A tryptophan, the only one in the target, lay at a site where tyrosines and phenylalanines mixed with arginines across several β-strands and their loops. The target was a CSD (cold-shock domain) protein from Ensifer, and the design was a helical minibinder of 94 residues. Every structure and binding outcome here was computed, and none came from measurement.

Target sequence: MITGTIMRFDFNRGYGFVQPEDGSRAVYVDARALYRSGIKSIFPGQTFRFEIWKDEKGRIAARNLRL

Starting binder: SREEQALSEILQAAEFAKEDPKVAAGVKQDLYEFLGIGPEEFKKTLEELAKDGSMSKKEVRAMAEAVLKLLKDDKDPRAKEIRKAVEEFLKENQ

Computed backbone of the complex, before any changes:
């Protein structure tokens, strides 16, 4: 798992990005991933531990997020 | 740049829009807000992403095509401007 900070997220928009603490590229996260991780509310600047998921098409997203 | 970072994030989300209508709506709203820099600057930012960004030219092209699918048949003048800029980018950056 890696640690990052949510930069932009709004449940009304359904997506946002988590900036890894090591400075690497921000990772897409959506409300579905948050709900599956048991996260029902968030605030700007909140820190998460998460896993990077990559599909066959090369898309990258955050999964298994934990506070 | 800030513009490159912002556009790259919107484009990445566009590839997930087909799977989630809420994401699709959010991406469209974000594209309209980004268009505030103007269509020439929008296209220029796409070109910069394709050259030296953290993303490959192939990735940027796939994301650009996802935007066209999202905005297909949308009659909003902002959607038309975005489609025009993206279509020009795709023609010029085969």

Round 1 changed the binder's V to D at position 23 and E to T at position 59. V23, in helix 2, had rested on the target's Y15, while E59, in helix 4, had no lasting contact. In a word, the predicted effect was worse, and by a wide margin. The variant found no reliable placement on the target. Pressing a carboxylate against a tyrosine ring probably cost hydration with little in return, though the two changes were not separated.

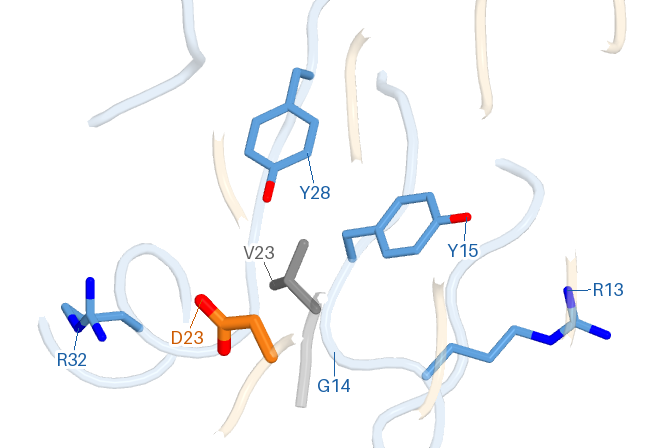
V to D at position 23 near the target's G14, Y15 and Y28, with the old side chain gray, the new one orange and target residues blue. Each close-up shows one of several predicted models, with close polar atoms joined by dashes; only those that persist from model to model count as bonds in the text.

Round 2 changed I to V at position 10, F to A at position 16 and K to E at position 22. In helix 1, I10 had grazed the target's Y15, and F16 had nestled among Y28, W53, R59 and A61. K22 had hydrogen-bonded to the backbone of the target's F11 and leaned on N12 and G14. With the working design as the baseline, these changes sharply lowered predicted affinity. No dependable complex emerged. Alanine could hardly fill the space of a phenyl ring, and glutamate could not donate the lysine's hydrogen bond, so either might have contributed.

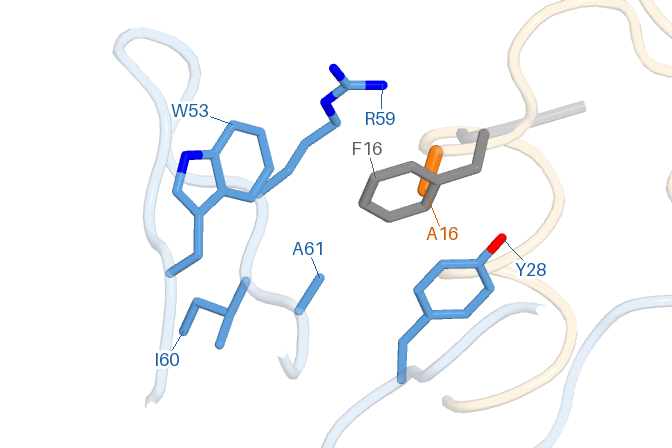
F to A at position 16, overlaid on the earlier pose, with the target's Y28, W53, R59 and A61.

Round 3 changed A to I at position 13 and E to H at position 19, both in helix 1. A13 had sat against the target's Y15 and Y28, and E19 had formed a salt bridge with R59. Relative to the working design, the pair was predicted to be highly detrimental to binding. The binder's position became uncertain. Isoleucine may have been too bulky beside the tyrosines, and histidine lacked the negative charge that suited the arginine.

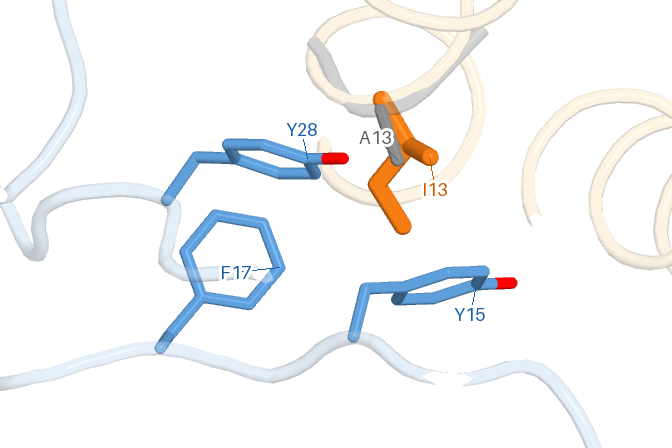
A to I at position 13, with the target's Y15, F17 and Y28.

Round 4 changed V to I at position 27 and Q to N at position 29, in helix 2. V27 had contacted the target's Y15, and Q29 had brushed R13. Built from the working design, this variant was the weaker predicted binder. I27 still reached Y15, but N29 made no persistent contact, and the binder's E33 lost its salt bridge to R13. The helix may have shifted a little along that loop.

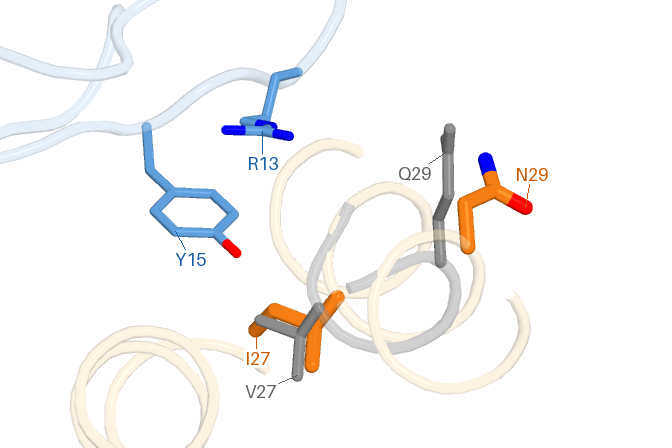
V to I at position 27 and Q to N at position 29, with the target's R13 and Y15.

Round 5 changed F to M at position 16 and E to P at position 19. The phenylalanine had occupied the target's patch around W53, and the glutamate had paired with R59. The short verdict from the prediction was much worse. No trustworthy binding arrangement remained. Methionine lacked a flat ring, while proline removed the charge and could have distorted the end of helix 1.

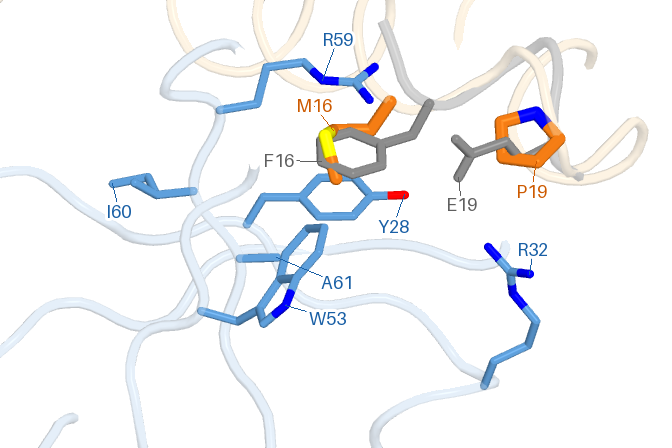
F to M at position 16 and E to P at position 19, with the target's Y28, R32, W53 and R59.

Round 6 changed E to S at position 9 and E to V at position 15, in helix 1. E9 had bridged to the target's R8 and lain against F17, while E15 had packed against R59 with a backbone hydrogen bond. Computed affinity fell below that of the working design. V15 kept both interactions and S9 still met F17, but the R8 salt bridge disappeared, as did the contact of the binder's Q12 with F17. Serine was perhaps too short to support this end of the interface.

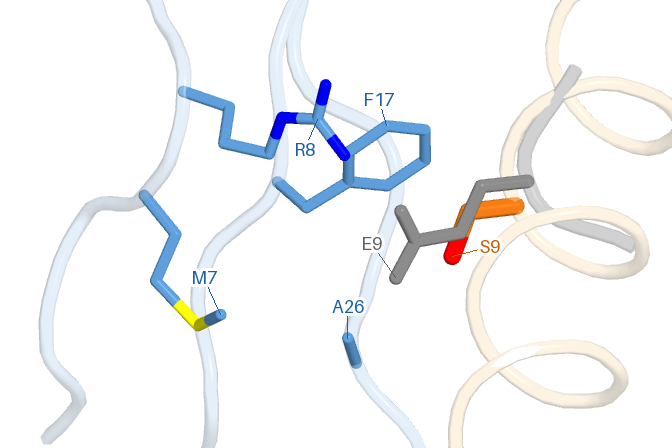
E to S at position 9, with the target's M7, R8, F17 and A26.

Round 7 changed E to R at position 9, K to N at position 22 and V to I at position 23. The old residues had engaged the target's R8 and F17, the loop from F11 to G14, and Y15, respectively. The set was predicted to be about neutral for binding, and the working design stayed. R9 lay on the target's M7, F17 and A26, N22 met R13, and I23 held Y15. The binder's Q12 gained hydrogen bonds to the backbone of A26 and Y28, and its G26 a backbone hydrogen bond to R13. However, the binder's V27 and D30 let go of Y15, and its E33 of R13. Gains and losses apparently balanced, even with the charge at position 9 reversed.

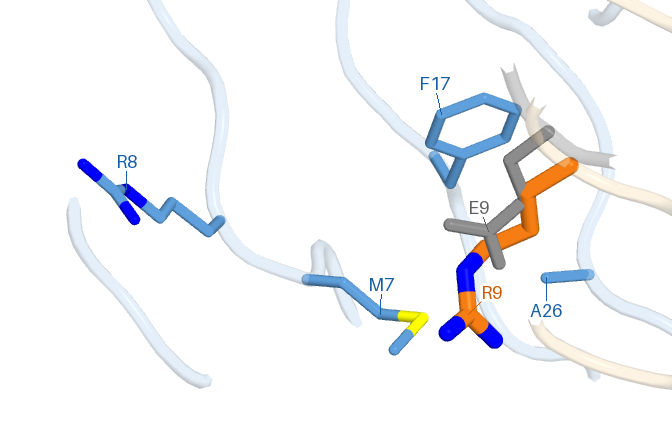
E to R at position 9, with the target's M7, R8, F17 and A26.

Round 8 changed E to Q at position 9, E to Q at position 15 and K to I at position 22. The glutamates had engaged the target's R8, F17 and R59, and the lysine had bonded to the F11 backbone. This variant was predicted to bind more strongly and became the working design. Q9 hydrogen-bonded to R8 and stayed on F17, and Q15 preserved the R59 interactions. I22 only skimmed the loop, while the binder's V23 gained contact with the target's G14. The glutamines retained the reach of the glutamates, and removing a lysine near the target's R13 may have eased repulsion, but no change could be credited alone.

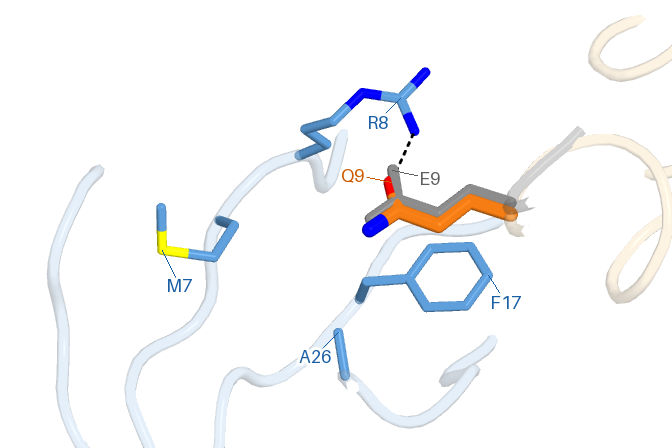
E to Q at position 9, with the target's M7, R8, F17 and A26.

Round 9 changed F to Y at position 16 and D to L at position 20. F16 had rested among the target's Y28, W53, R59 and A61, and D20, in the loop after helix 1, had lightly touched R32. Summed up briefly, the prediction was far worse. The complex could not be modelled with confidence. The added hydroxyl may have lacked room or a partner, and leucine could have disturbed a turn suited to aspartate.

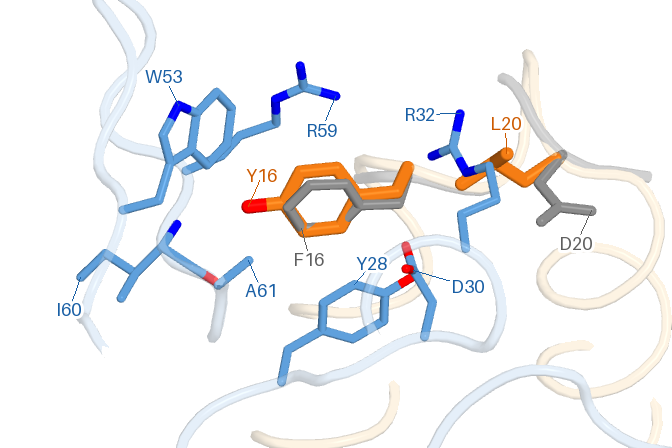
F to Y at position 16 and D to L at position 20, overlaid on the earlier pose, with the target's Y28, R32 and W53.

Round 10 changed Q to Y at position 15, D to M at position 20 and G to W at position 26. Q15 had held the target's R59, D20 had grazed R32, and G26, in helix 2, had just reached R13 and Y15. Against the working design, modelled affinity dropped steeply. The binder had no convincing placement. All the replacements were larger, and a tryptophan where a glycine had faced the target was a plausible source of crowding.

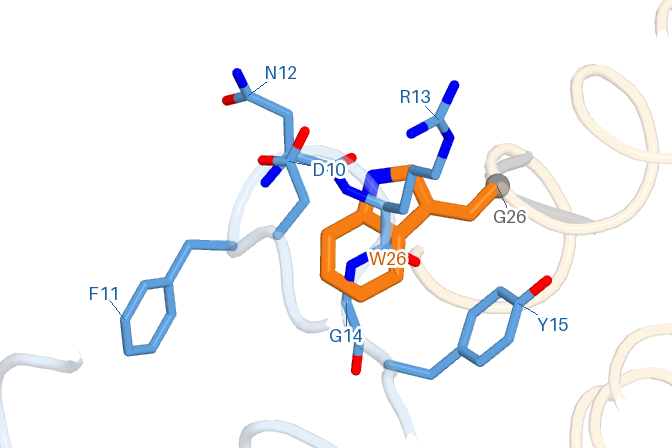
G to W at position 26, overlaid on the earlier pose, with the target's N12, R13, G14 and Y15.

Round 11 changed E to A at position 19 and I to E at position 22. E19 by then formed salt bridges with the target's R32 and R59, while I22 lay lightly along F11 to G14. The pair was likely very harmful to binding, according to the prediction. Again no reliable complex formed. Losing the salt bridges was a reasonable explanation, although glutamate at position 22 had also featured in the large decline of round 2.

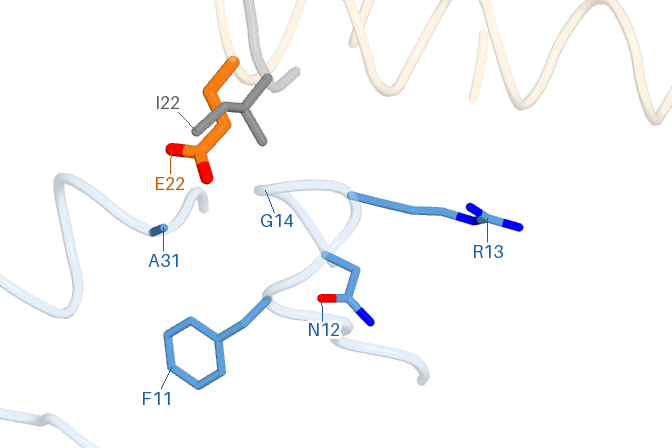
I to E at position 22, with the target's F11, N12, R13 and G14.

Round 12 changed A to V at position 13, V to I at position 23 and E to V at position 59. A13 had contacted the target's Y15 and Y28, V23 had met G14 and Y15, and E59 had barely reached R25. The variant was a far weaker predicted binder than the working design. Its docking was unresolved. Since I23 had been tolerated in round 7, albeit with other neighbors, suspicion fell more on a branched side chain at position 13 or the loss of the binder's E59.

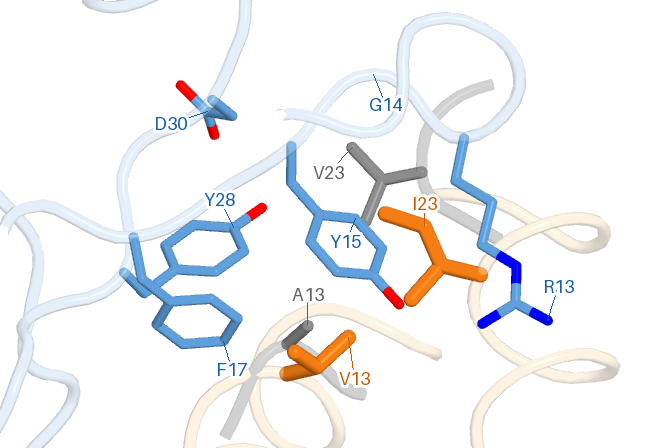
V to I at position 23 and A to V at position 13, with the target's G14, Y15, F17 and Y28.

Round 13 changed A to K at position 25 and M to D at position 55. A25, in helix 2, had no regular target contact, and M55, in the loop after helix 3, had brushed the target's R25. In one word, the predicted result was better, and both changes entered the working design. K25 made no stable contact either, but D55 formed a salt bridge with R25. That charge pairing was the likelier source of the gain, though it was not tested alone.

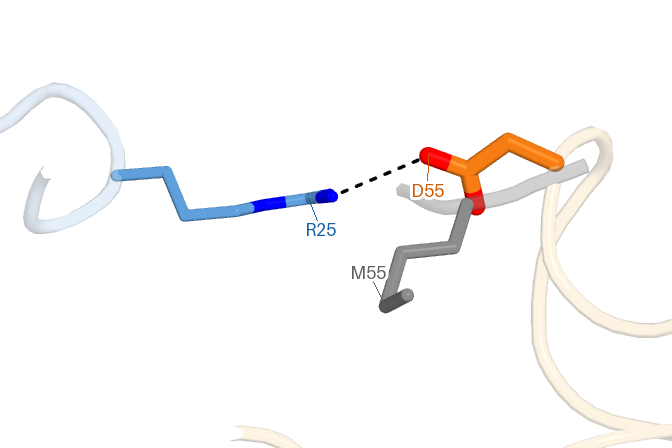
M to D at position 55, with the target's R25.

Round 14 changed G to A at position 26 and D to R at position 30. G26 had skimmed the target's R13 and Y15. The binder's D30 had lain against R13 in a salt bridge and hydrogen-bonded to Y15. Predicted affinity ended far below the working design's. No credible bound arrangement was found. Arginine would have faced another arginine, and even a methyl group at position 26 may have crowded the target.

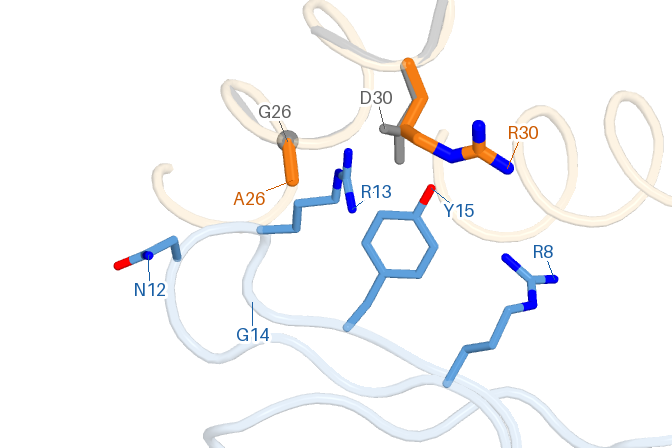
D to R at position 30 and G to A at position 26, overlaid on the earlier pose, with the target's R13, G14 and Y15.

Round 15 changed L to I at position 49, in helix 3, and K to E at position 84, in helix 5. Neither old residue had consistently touched the target. The pair was expected to be roughly neutral for binding, and it was not carried forward. The replacements also stayed clear of the target, which fitted the lack of effect.

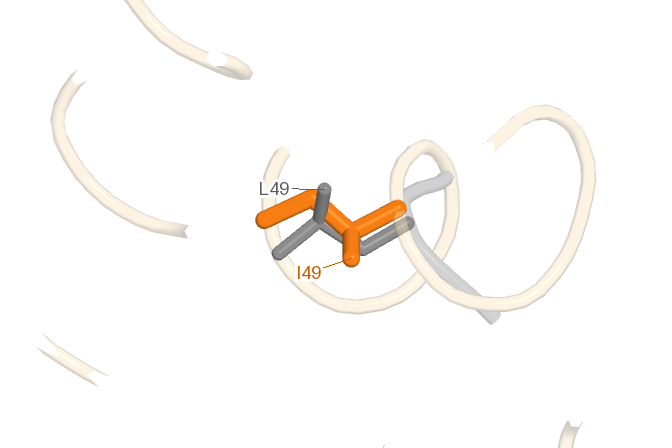
L to I at position 49, with no target residue near enough to be drawn.

Round 16 changed Q to S at position 9 and Q to H at position 15. At this stage Q9 rested on the target's F17, and Q15 packed against R59 with a backbone hydrogen bond. Compared with the working design, this was much the weaker binder in the prediction. S9 and H15 kept the packing, but the hydrogen bond vanished. The binder's Q12 also left F17, as in round 6, and its F16 left A61. Helix 1 seemed to have loosened along its length.

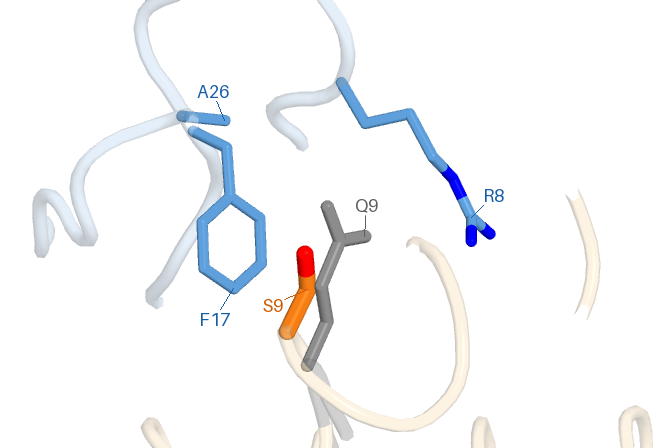
Q to S at position 9, with the target's R8, F17 and A26.

Round 17 changed F to M at position 16 and D to G at position 55. F16 had contacted the target's Y28, W53, R59 and A61, and D55 had paired with R25. Put simply, predicted binding was much worse. M16 reached only Y28 and R59, G55 had no steady partner, and the binder's Q15 stopped packing against R59. Incomplete filling of the aromatic patch and the missing salt bridge could both have mattered.

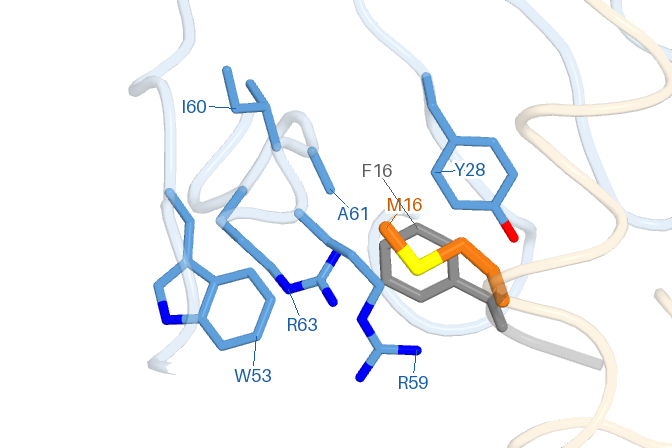
F to M at position 16, with the target's Y28, W53, R59 and A61.

Round 18 changed L to I at position 49 and A to L at position 50, neighbors in helix 3 with no sustained target contact. From the baseline of the working design, the pair raised predicted affinity and was kept. Neither new residue engaged the target, though the binder's E19 gained a backbone hydrogen bond with R32. Round 15 hinted that L50 mattered more than I49, perhaps through the binder's own packing, but direct contacts did not explain the gain.

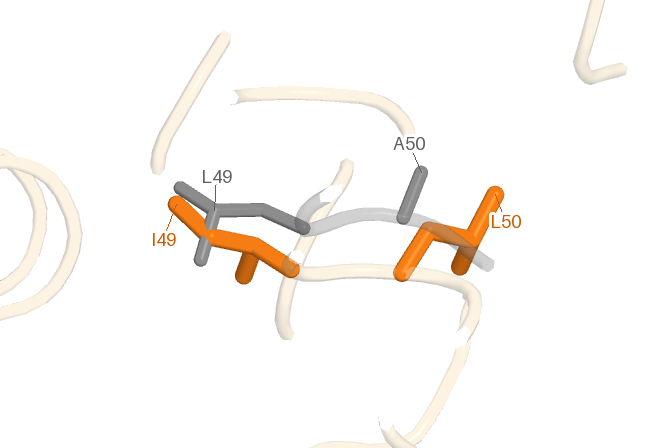
L to I at position 49 and A to L at position 50, with no target residue near enough to be drawn.

The best design combined the changes of rounds 8, 13 and 18. It was predicted to bind far better than the starting design, with a confidently modelled interface.

Final binder: SREEQALSQILQAAQFAKEDPIVAKGVKQDLYEFLGIGPEEFKKTLEEILKDGSDSKKEVRAMAEAVLKLLKDDKDPRAKEIRKAVEEFLKENQ

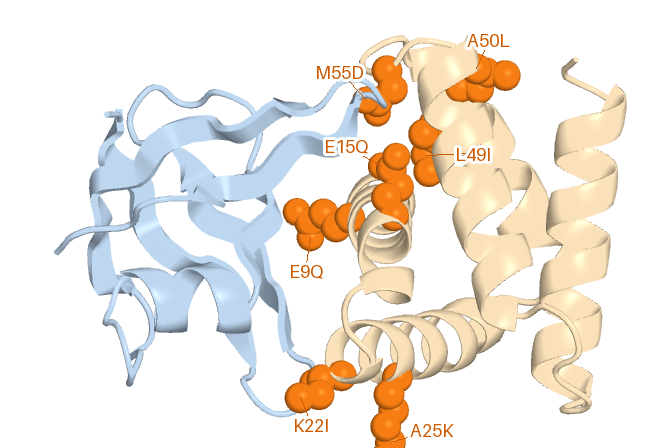
The whole final complex, with the target pale blue, the binder pale orange and side chains that differ from the start as orange spheres.

Because changes always came in groups, the preferences at single positions remained inferences. The predictions favored a close fit to the target's aromatic surface: phenylalanine at binder position 16 against Y28, W53, R59 and A61, alanine at 13 against Y15 and Y28, valines at 23 and 27 on Y15, and glycine at 26. Glutamines suited positions 9 and 12 over the target's F17, and position 15 beside R59.

Around that center, the predictions favored acidic residues facing the target's arginines, with the binder's E19 at R59 and R32, its D30 at R13 and its D55 at R25. The binder's D20 also lay against R32, although near the like charge of the target's D30. Acid was not wanted everywhere, since variants with glutamate at 22 or aspartate at 23 fared very poorly. The predictions likewise argued against replacing F16, enlarging positions 13 or 26, shortening position 9 to serine, or giving up the carboxylates at 19, 20, 30 and 55.